# Reading a mixed surface: a nanobody against a BolA family protein

The target is a BolA family protein, and the site poses a chemical problem. Greasy side chains (Leu42, Ala46, Leu50, Val54) lie close to acidic ones (Asp53, Glu56, and Glu13 nearby), with the positive Arg49 among them. A binder has to bury the first group, satisfy the second and avoid crowding the third.

The binder is a nanobody, which makes contact mainly through three loops, CDR1 to CDR3. Residues are numbered sequentially along each chain as shown, not by an antibody scheme. The structures and binding outcomes here are all computed, not measured, and may be wrong.

Target: MATSEELKQRIEEGLPGSSADVKGDDGHHFEAVVVAPQFEGLSRIAQHRLVYDVFEGELGGRIHALALQTKAPVRTSS

Starting nanobody: DVQLVESGGGLVQPGGSLRLSCAASESIATINMMAWYRQGPGEQRELVAVISSRGRPVYADSVKGRFTISRDNAKNMVYLLMSNLRPEDTAVYYCNRLSAEPWGQGTQVTVSS

Structure prediction before any mutation:
């Protein structure tokens, strides 16, 4: 059974420099807010695909459901 | 440690095509995401394209429909086929494992008439 802590760790490792806030204490339906530098210049659909690709083929199996809100960083070096 | 070496850059006219190559020092078959980045003059390095171990590409909006990323795990190669090139595509292009470090030397692409 997957946990929100595991999903957070895998997203942050799979997208270096990202930050994930994952909720889903039922172990089945997860929600994540992901901020990643890799999202800049990508459509929202592309951003979601990038996060889902971190999990390769595990979505719909071991990780039952993952809803995403994705954001590019709003404060880069100024 | 997998070393990645970019090649295939050069000078090309607008509307032209180039294929960039990324040679890996070790097998990439077990590496999930491989990516191309670019950095134009005075700009920050930006993501151009990603290809996962499952072969699904993701593209930046600025290159979608013009660039094609692919990987050949048997040859330990990642490619970026660039078509319909524009002056705005002028940059040093980098291959990476979707990580910040280390970066290779990159390969220069210059689009100018």
């Amino acid at each position: 059974m997957a946990t929100s802590e595991e999903l957070k760790q895998r997203i942050e490792e799979g997208l270096p420099g990202s930050s994930a806030d994952v909720k889903g204490d039922d172990g089945h339906h997860f929600e994540a807010v992901v901020v990643a530098p890799q999202f800049e210049g990508l459509s929202r659909i592309a951003q979601h695909r990038l996060v889902y690709d971190v999990f390769e083929g595990e979505l719909g199996g071991r990780i039952h459901a993952l809803a995403l809100q994705t954001k590019a960083p709003v404060r880069t070096s100024s | 440690d997998v070393q990645l070496v970019e090649s295939g850059g050069g000078l090309v006219q607008p509307g032209g095509s180039l294929r960039l190559s990324c040679a890996a020092s070790e097998s990439i078959a077990t590496i999930n995401m491989m990516a191309w980045y670019r950095q134009g003059p005075g700009e920050q390095r930006e993501l151009v394209a990603v290809i996962s171990s499952r072969g699904r590409p993701v593209y930046a909006d600025s290159v979608k429909g013009r660039f094609t990323i692919s990987r050949d795990n048997a040859k330990n190669m990642v490619y970026l086929l660039m078509s319909n090139l524009r002056p705005e595509d002028t940059a040093v292009y980098y291959c990476n494992r979707l990580s910040a470090e280390p970066w290779g030397q990159g390969t220069q692409v210059t689009v100018s008439s």

In the starting model, Asn32 and Met33 in CDR1 meet Asp53, Val54 and Glu56. CDR2 lies along Ala46, Leu50, Asp53 and Glu56, but its Arg56 sits close to the target's Arg49. In CDR3, Leu98 rests on Gln38. Each trial below is compared with the running best at that point.

## Trial 1: A29S/A100R

How would you characterise the impact of A29S (CDR1) and A100R (CDR3) on the bound state?

Result: The bound state is predicted to be stabilised, and the double variant becomes the running best. Ala100 had only a slight touch on the target's Pro16. Arg100 rests on Pro16 and its side chain hydrogen-bonds to the backbone of Glu13. Position 29 has no steady contact before or after, so the new arginine contacts are the likelier reason, though the two substitutions were not separated.

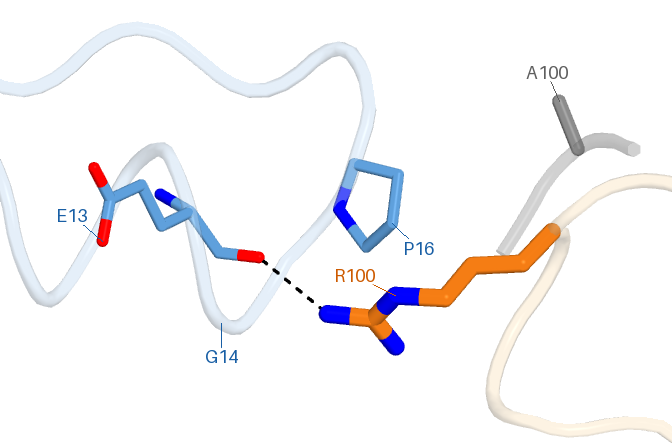
Close-up of A100R with target residues Glu13, Gly14 and Pro16; the old side chain is gray, the new one orange and the target blue. In every panel, a dashed line is a polar contact in that particular model; the discussion ignores those that don't recur across predictions.

## Trial 2: R56N/S99R

Is it true, as my colleague thinks, that the R56N/S99R variant (CDR2 and CDR3) binds the target more poorly than the running best?

Result: No, it is predicted to bind more strongly, and it is carried forward. Arg56 had been close to the target's Arg49, positive against positive. Asn56 is neutral and just grazes Asp53. Arg99 now lies against Pro37, where Ser99 made only marginal contact with Pro16 and Gln38. Relief of the charge clash probably helps, but this trial cannot divide the credit.

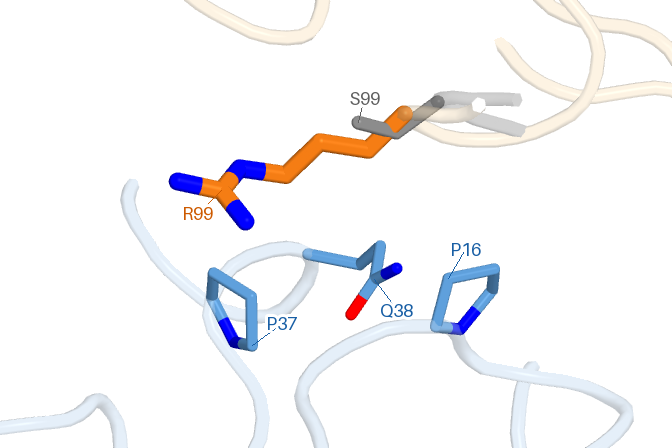
Close-up of S99R with target residues Pro16, Pro37 and Gln38.

## Trial 3: M33G/R54S

Comment on whether M33G (CDR1) with R54S (CDR2) favours or disfavours binding to the target.

Result: It is predicted to disfavour binding strongly, so the running best stays. Met33 had covered Leu50, Asp53 and Val54, while Arg54 lay over Glu56 and Gly57. The variant's placement is too uncertain to compare contacts. Both substitutions remove a large side chain, and the lost coverage may be the cause.

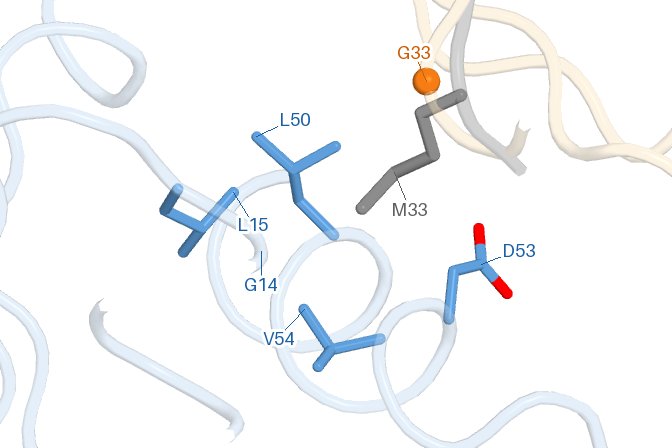
Close-up of M33G, laid onto the earlier design's pose, with target residues Gly14, Leu15, Leu50, Asp53 and Val54.

## Trial 4: Y59L/R100D

How would you characterise the impact of Y59L (CDR2) and R100D (CDR3) on the bound state?

Result: The bound state is predicted to be destabilised, and the variant is dropped. Arg100 had held the backbone of Glu13 and covered Pro16; Asp100 makes no steady contact. Position 59 grazes Leu42 and Ala46 either way. Asn56 gains a hydrogen bond to Asp53, which evidently does not compensate. A negative side chain near the acidic Glu13 looks like a poor match.

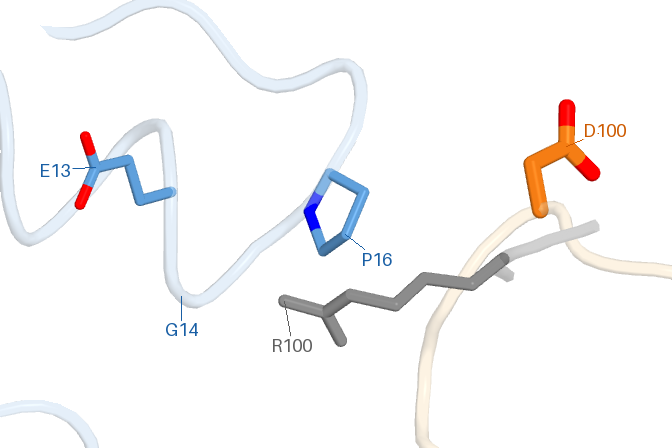
Close-up of R100D with target residues Glu13, Gly14 and Pro16.

## Trial 5: M33E/V58L

Is it true, as my colleague thinks, that the M33E/V58L variant (CDR1 and CDR2) binds the target more poorly than the running best?

Result: Yes, your colleague is right, and by a large predicted margin; the running best stays. Glu33 sits close to Asp53, negative against negative, in place of Met33's contacts with Leu50, Asp53 and Val54. Leu58 still covers Ala46 and adds Arg49 and Leu50, while Arg54 gains a salt bridge with Glu56. The repulsion at Asp53 is the plainest suspect.

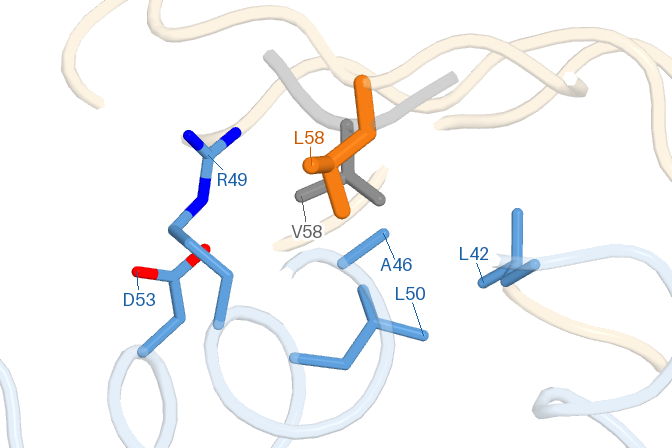
Close-up of V58L with target residues Leu42, Ala46, Arg49, Leu50 and Asp53.

## Trial 6: R97Y/L98F/R100K

Comment on whether R97Y, L98F and R100K, all in CDR3, favour or disfavour binding to the target.

Result: Together they are predicted to disfavour binding strongly, and they are set aside. Phe98 reaches more of the target than Leu98 did, adding Pro16 and Leu50 to Leu15 and Gln38, but the backbone hydrogen bond to Gln38 goes. Lys100 keeps the positive charge yet loses arginine's contacts with Glu13 and Pro16. Charge alone, it seems, does not replace Arg100.

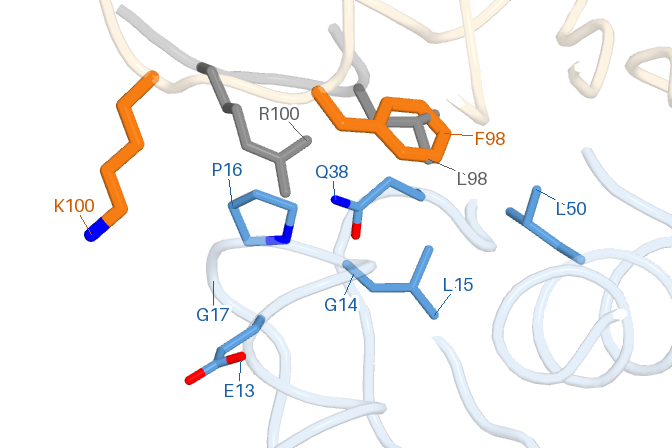
Close-up of L98F and R100K with target residues Glu13, Gly14, Leu15, Pro16, Gly17, Gln38 and Leu50.

## Trial 7: S52H/R54N

How would you characterise the impact of S52H and R54N, both in CDR2, on the bound state?

Result: The bound state is predicted to be strongly destabilised, and the running best stays. Ser52 had rested on Asp53, and Arg54 on Glu56 and Gly57. The new model has no reliable placement, so its contacts explain little. Asn54 is shorter and uncharged, which may weaken the match to acidic Glu56.

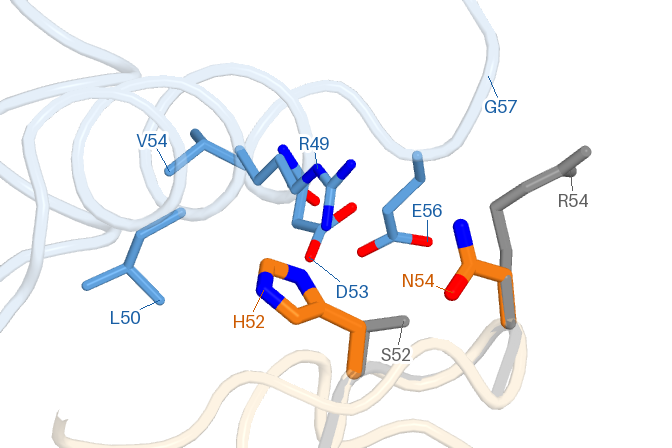
Close-up of S52H and R54N, laid onto the earlier design's pose, with target residues Arg49, Leu50, Asp53, Val54, Glu56 and Gly57.

## Trial 8: M33H/V58I

Is it true, as my colleague thinks, that the M33H/V58I variant (CDR1 and CDR2) binds the target more poorly than the running best?

Result: No, binding is predicted to be comparable, and the running best is kept. His33 covers the same Leu50, Asp53 and Val54 as Met33 did. Ile58 keeps Val58's contacts with Leu42 and Ala46 and extends to Arg49 and Leu50. Against that, Ser53 loses its hydrogen bond to Glu56, so gains and losses may roughly cancel.

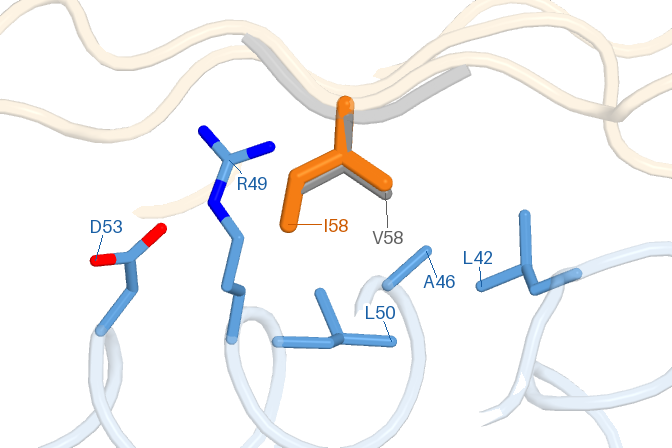
Close-up of V58I with target residues Leu42, Ala46, Arg49, Leu50 and Asp53.

## Trial 9: Y59L/L98Y

Comment on whether Y59L (CDR2) with L98Y (CDR3) favours or disfavours binding to the target.

Result: It is predicted to disfavour binding strongly, and is not kept. Leu98 had nestled against Leu15 and Gln38, with a backbone hydrogen bond to Gln38. No dependable pose emerges for the variant. Tyrosine is bulkier and more polar than leucine, which may suit this spot poorly, but Y59L could contribute too.

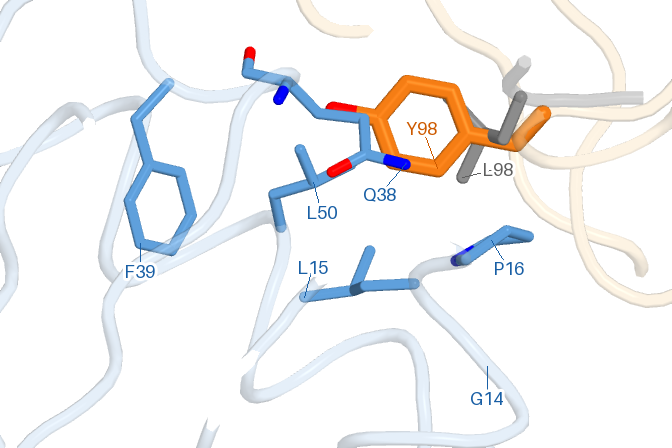
Close-up of L98Y, laid onto the earlier design's pose, with target residues Gly14, Leu15, Pro16, Gln38, Phe39 and Leu50.

## Trial 10: M33K/R99K

How would you characterise the impact of M33K (CDR1) and R99K (CDR3) on the bound state?

Result: The bound state is predicted to be strongly destabilised, and the running best stays. A positive Lys33 might be expected to please Asp53, but the model cannot place the variant with confidence. Perhaps a charged chain is a poor substitute for methionine beside Leu50 and Val54. The contacts cannot confirm that.

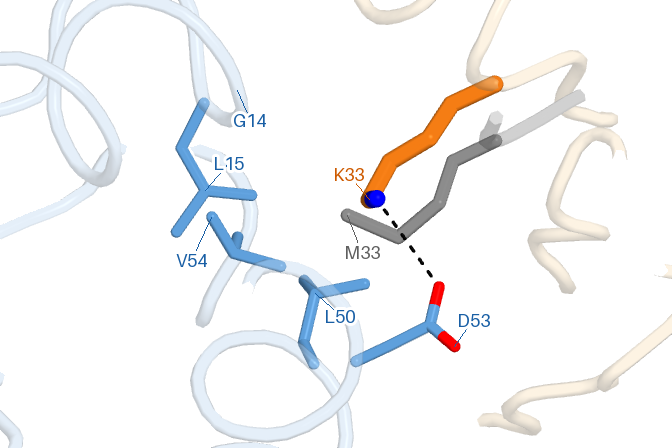
Close-up of M33K with target residues Gly14, Leu15, Leu50, Asp53 and Val54.

## Trial 11: N32S/R54L/Y59F

Is it true, as my colleague thinks, that the N32S/R54L/Y59F variant (CDR1 and CDR2) binds the target more poorly than the running best?

Result: Yes, your colleague is right; the predicted loss is large, and the variant is dropped. Asn32 had hydrogen-bonded to the backbone of Asp53 and rested on Glu56, which Arg54 also covered. The variant's pose is unreliable. Leu54 lacks the positive charge that suits Glu56, one plausible reason among three substitutions.

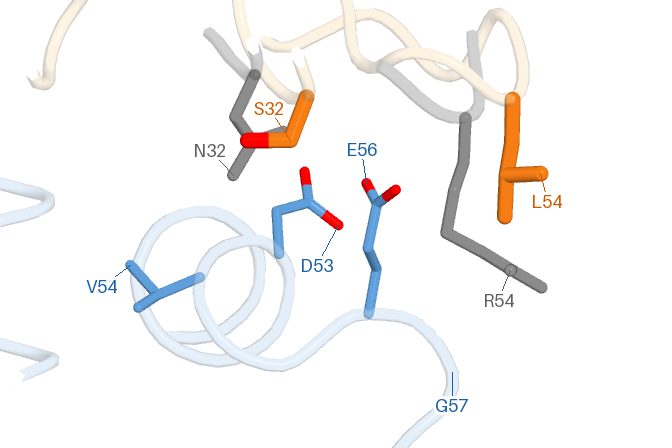
Close-up of N32S and R54L with target residues Asp53, Val54, Glu56 and Gly57.

## Trial 12: S52Y/V58P/Y59S

Comment on whether S52Y, V58P and Y59S, all in CDR2, favour or disfavour binding to the target.

Result: They are predicted to disfavour binding, and the running best stays. Tyr52 gains contact with Leu50 and a hydrogen bond to Asp53. Pro58, however, leaves Leu42 and Ala46 for Pro16, and Ser59 now grazes Pro16 and Gln38. The whole binder sits differently, so the contacts do not show which substitution is to blame.

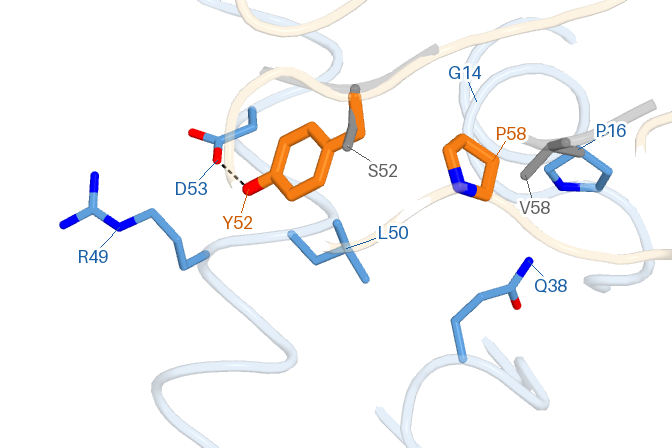
Close-up of S52Y and V58P, with the old binder laid onto the new pose, and target residues Gly14, Pro16, Gln38, Arg49, Leu50 and Asp53.

## Trial 13: S53M/N56L

How would you characterise the impact of S53M and N56L, both in CDR2, on the bound state?

Result: The bound state is predicted to be strongly destabilised, and the variant is set aside. Ser53's hydrogen bond to Glu56 shrinks to a graze from Met53. Leu56 only skims Arg49 and Asp53, and contacts from Asn32, Met33 and Arg54 fade as well. Two nonpolar side chains among charged neighbours probably fit badly.

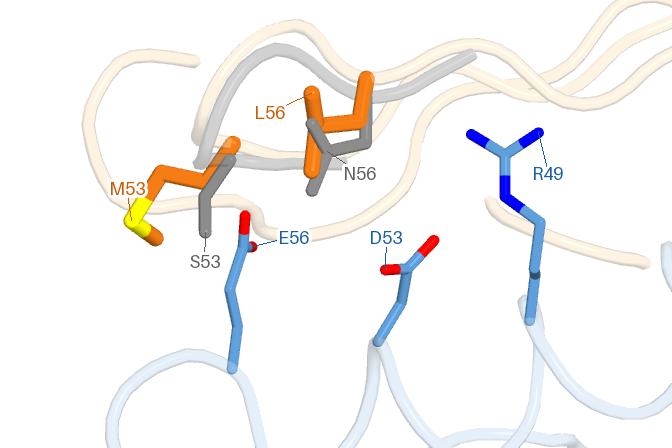
Close-up of S53M and N56L with target residues Arg49, Asp53 and Glu56.

## Trial 14: S53R/R97Y

Is it true, as my colleague thinks, that the S53R/R97Y variant (CDR2 and CDR3) binds the target more poorly than the running best?

Result: Yes, your colleague is right, with a large predicted drop; the running best stays. Arg53 does form a salt bridge with Glu56. Elsewhere, Arg54 leaves Gly57, Leu98 loses its backbone hydrogen bond to Gln38, and Arg100 loses its hold on Glu13. One new salt bridge apparently does not pay for those losses.

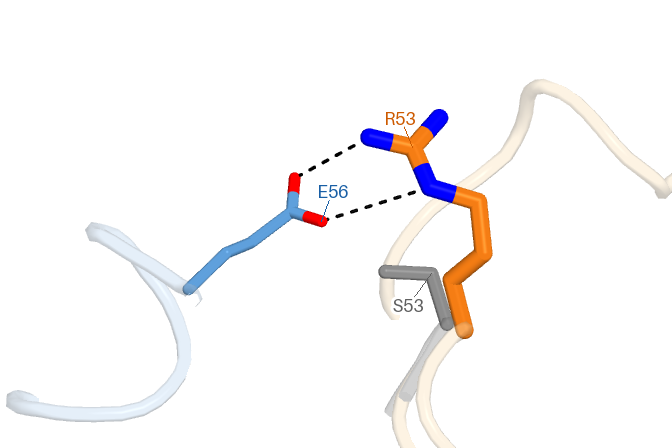
Close-up of S53R with target residue Glu56.

## Trial 15: M33H/V58I/R99G

Comment on whether M33H (CDR1), V58I (CDR2) and R99G (CDR3) favour or disfavour binding to the target.

Result: Together they are predicted to favour binding, and this becomes the running best. His33 and Ile58 make the same contacts as in trial 8, but here Ser53 keeps its hydrogen bond to Glu56. Since that trial differs only by R99G, the glycine appears to tip the balance in this setting. Gly99 gives up the contact with Pro37, so the contacts do not explain its benefit directly.

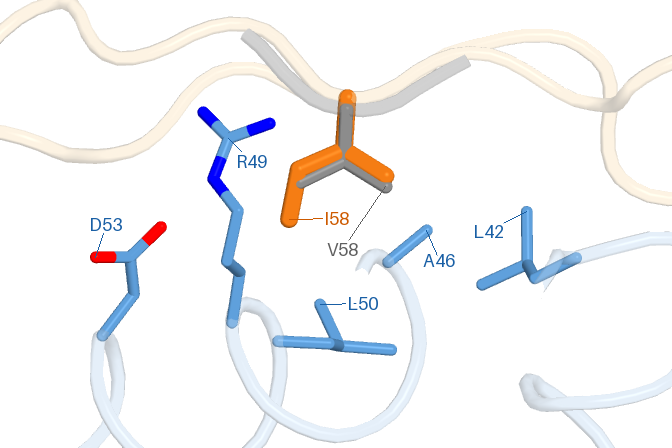
Close-up of V58I with target residues Leu42, Ala46, Arg49, Leu50 and Asp53.

## Trial 16: N32W/R97Y

How would you characterise the impact of N32W (CDR1) and R97Y (CDR3) on the bound state?

Result: The bound state is predicted to be strongly destabilised, and the running best stands. Asn32's hydrogen bond to the Asp53 backbone and its contact with Glu56 both vanish, and Trp32 finds no steady partner. Position 97 grazes Pro16 either way. A large aromatic group seems a poor replacement for a compact polar one here.

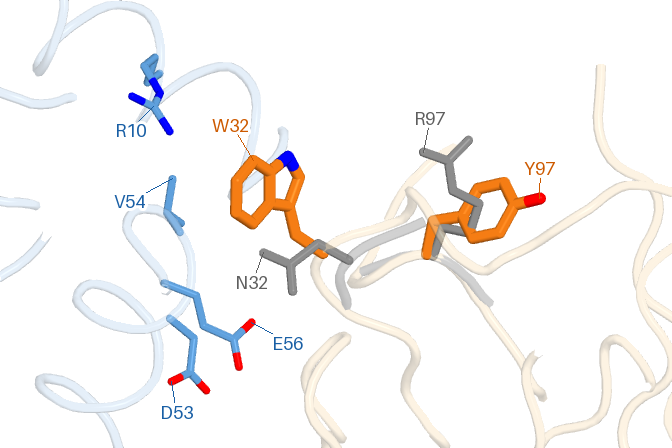
Close-up of N32W and R97Y with target residues Arg10, Asp53, Val54 and Glu56.

## The final design

The overall best is the trial 15 variant, predicted to bind far better than the start. It carries A29S, M33H, R56N, V58I, S99G and A100R.

Final nanobody: DVQLVESGGGLVQPGGSLRLSCAASESISTINHMAWYRQGPGEQRELVAVISSRGNPIYADSVKGRFTISRDNAKNMVYLLMSNLRPEDTAVYYCNRLGREPWGQGTQVTVSS

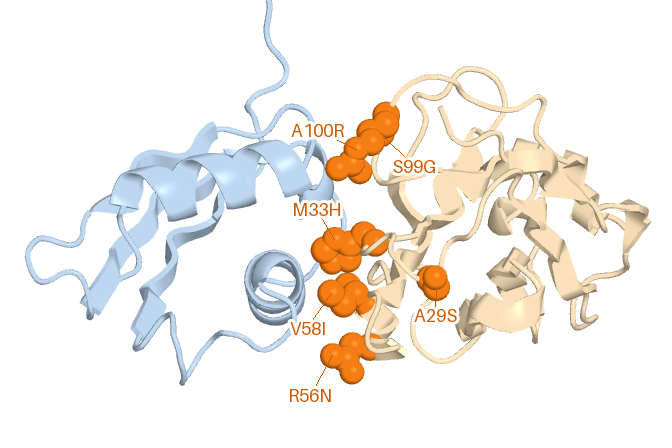
The whole final complex, with the target pale blue, the binder pale orange and the side chains that differ from the start as orange spheres.

## What this target wants from a binder

The predictions favor a greasy centre with a polar rim. At position 58, a branched aliphatic side chain, valine or isoleucine, suits Leu42, Ala46 and Leu50; the variants with leucine or proline there lose. Position 33 accepts methionine or histidine over Leu50, Asp53 and Val54, while glycine, glutamate and lysine appear only in variants that fall far behind.

On the acidic side, the predictions favor keeping Asn32, Ser52, Ser53 and Arg54, which meet Asp53 and Glu56. Every variant that changes one of them loses, though always alongside another substitution. Near Arg49, a neutral asparagine at 56 looks safer than arginine, and leucine there fares badly in company with S53M.

In CDR3, leucine at 98 and arginine at 100 look worth keeping; Arg100 reaches the Glu13 backbone, and neither lysine nor aspartate reproduces that. Glycine at 99 is the one substitution isolated by comparison, and it helps beside His33 and Ile58. R97Y appears in three variants that are far worse, but never alone, so it deserves suspicion and not a verdict.

Above all, avoid negative charge facing Asp53 or Glu13 and positive charge crowding Arg49, and do not expect one new contact to make up for several lost ones.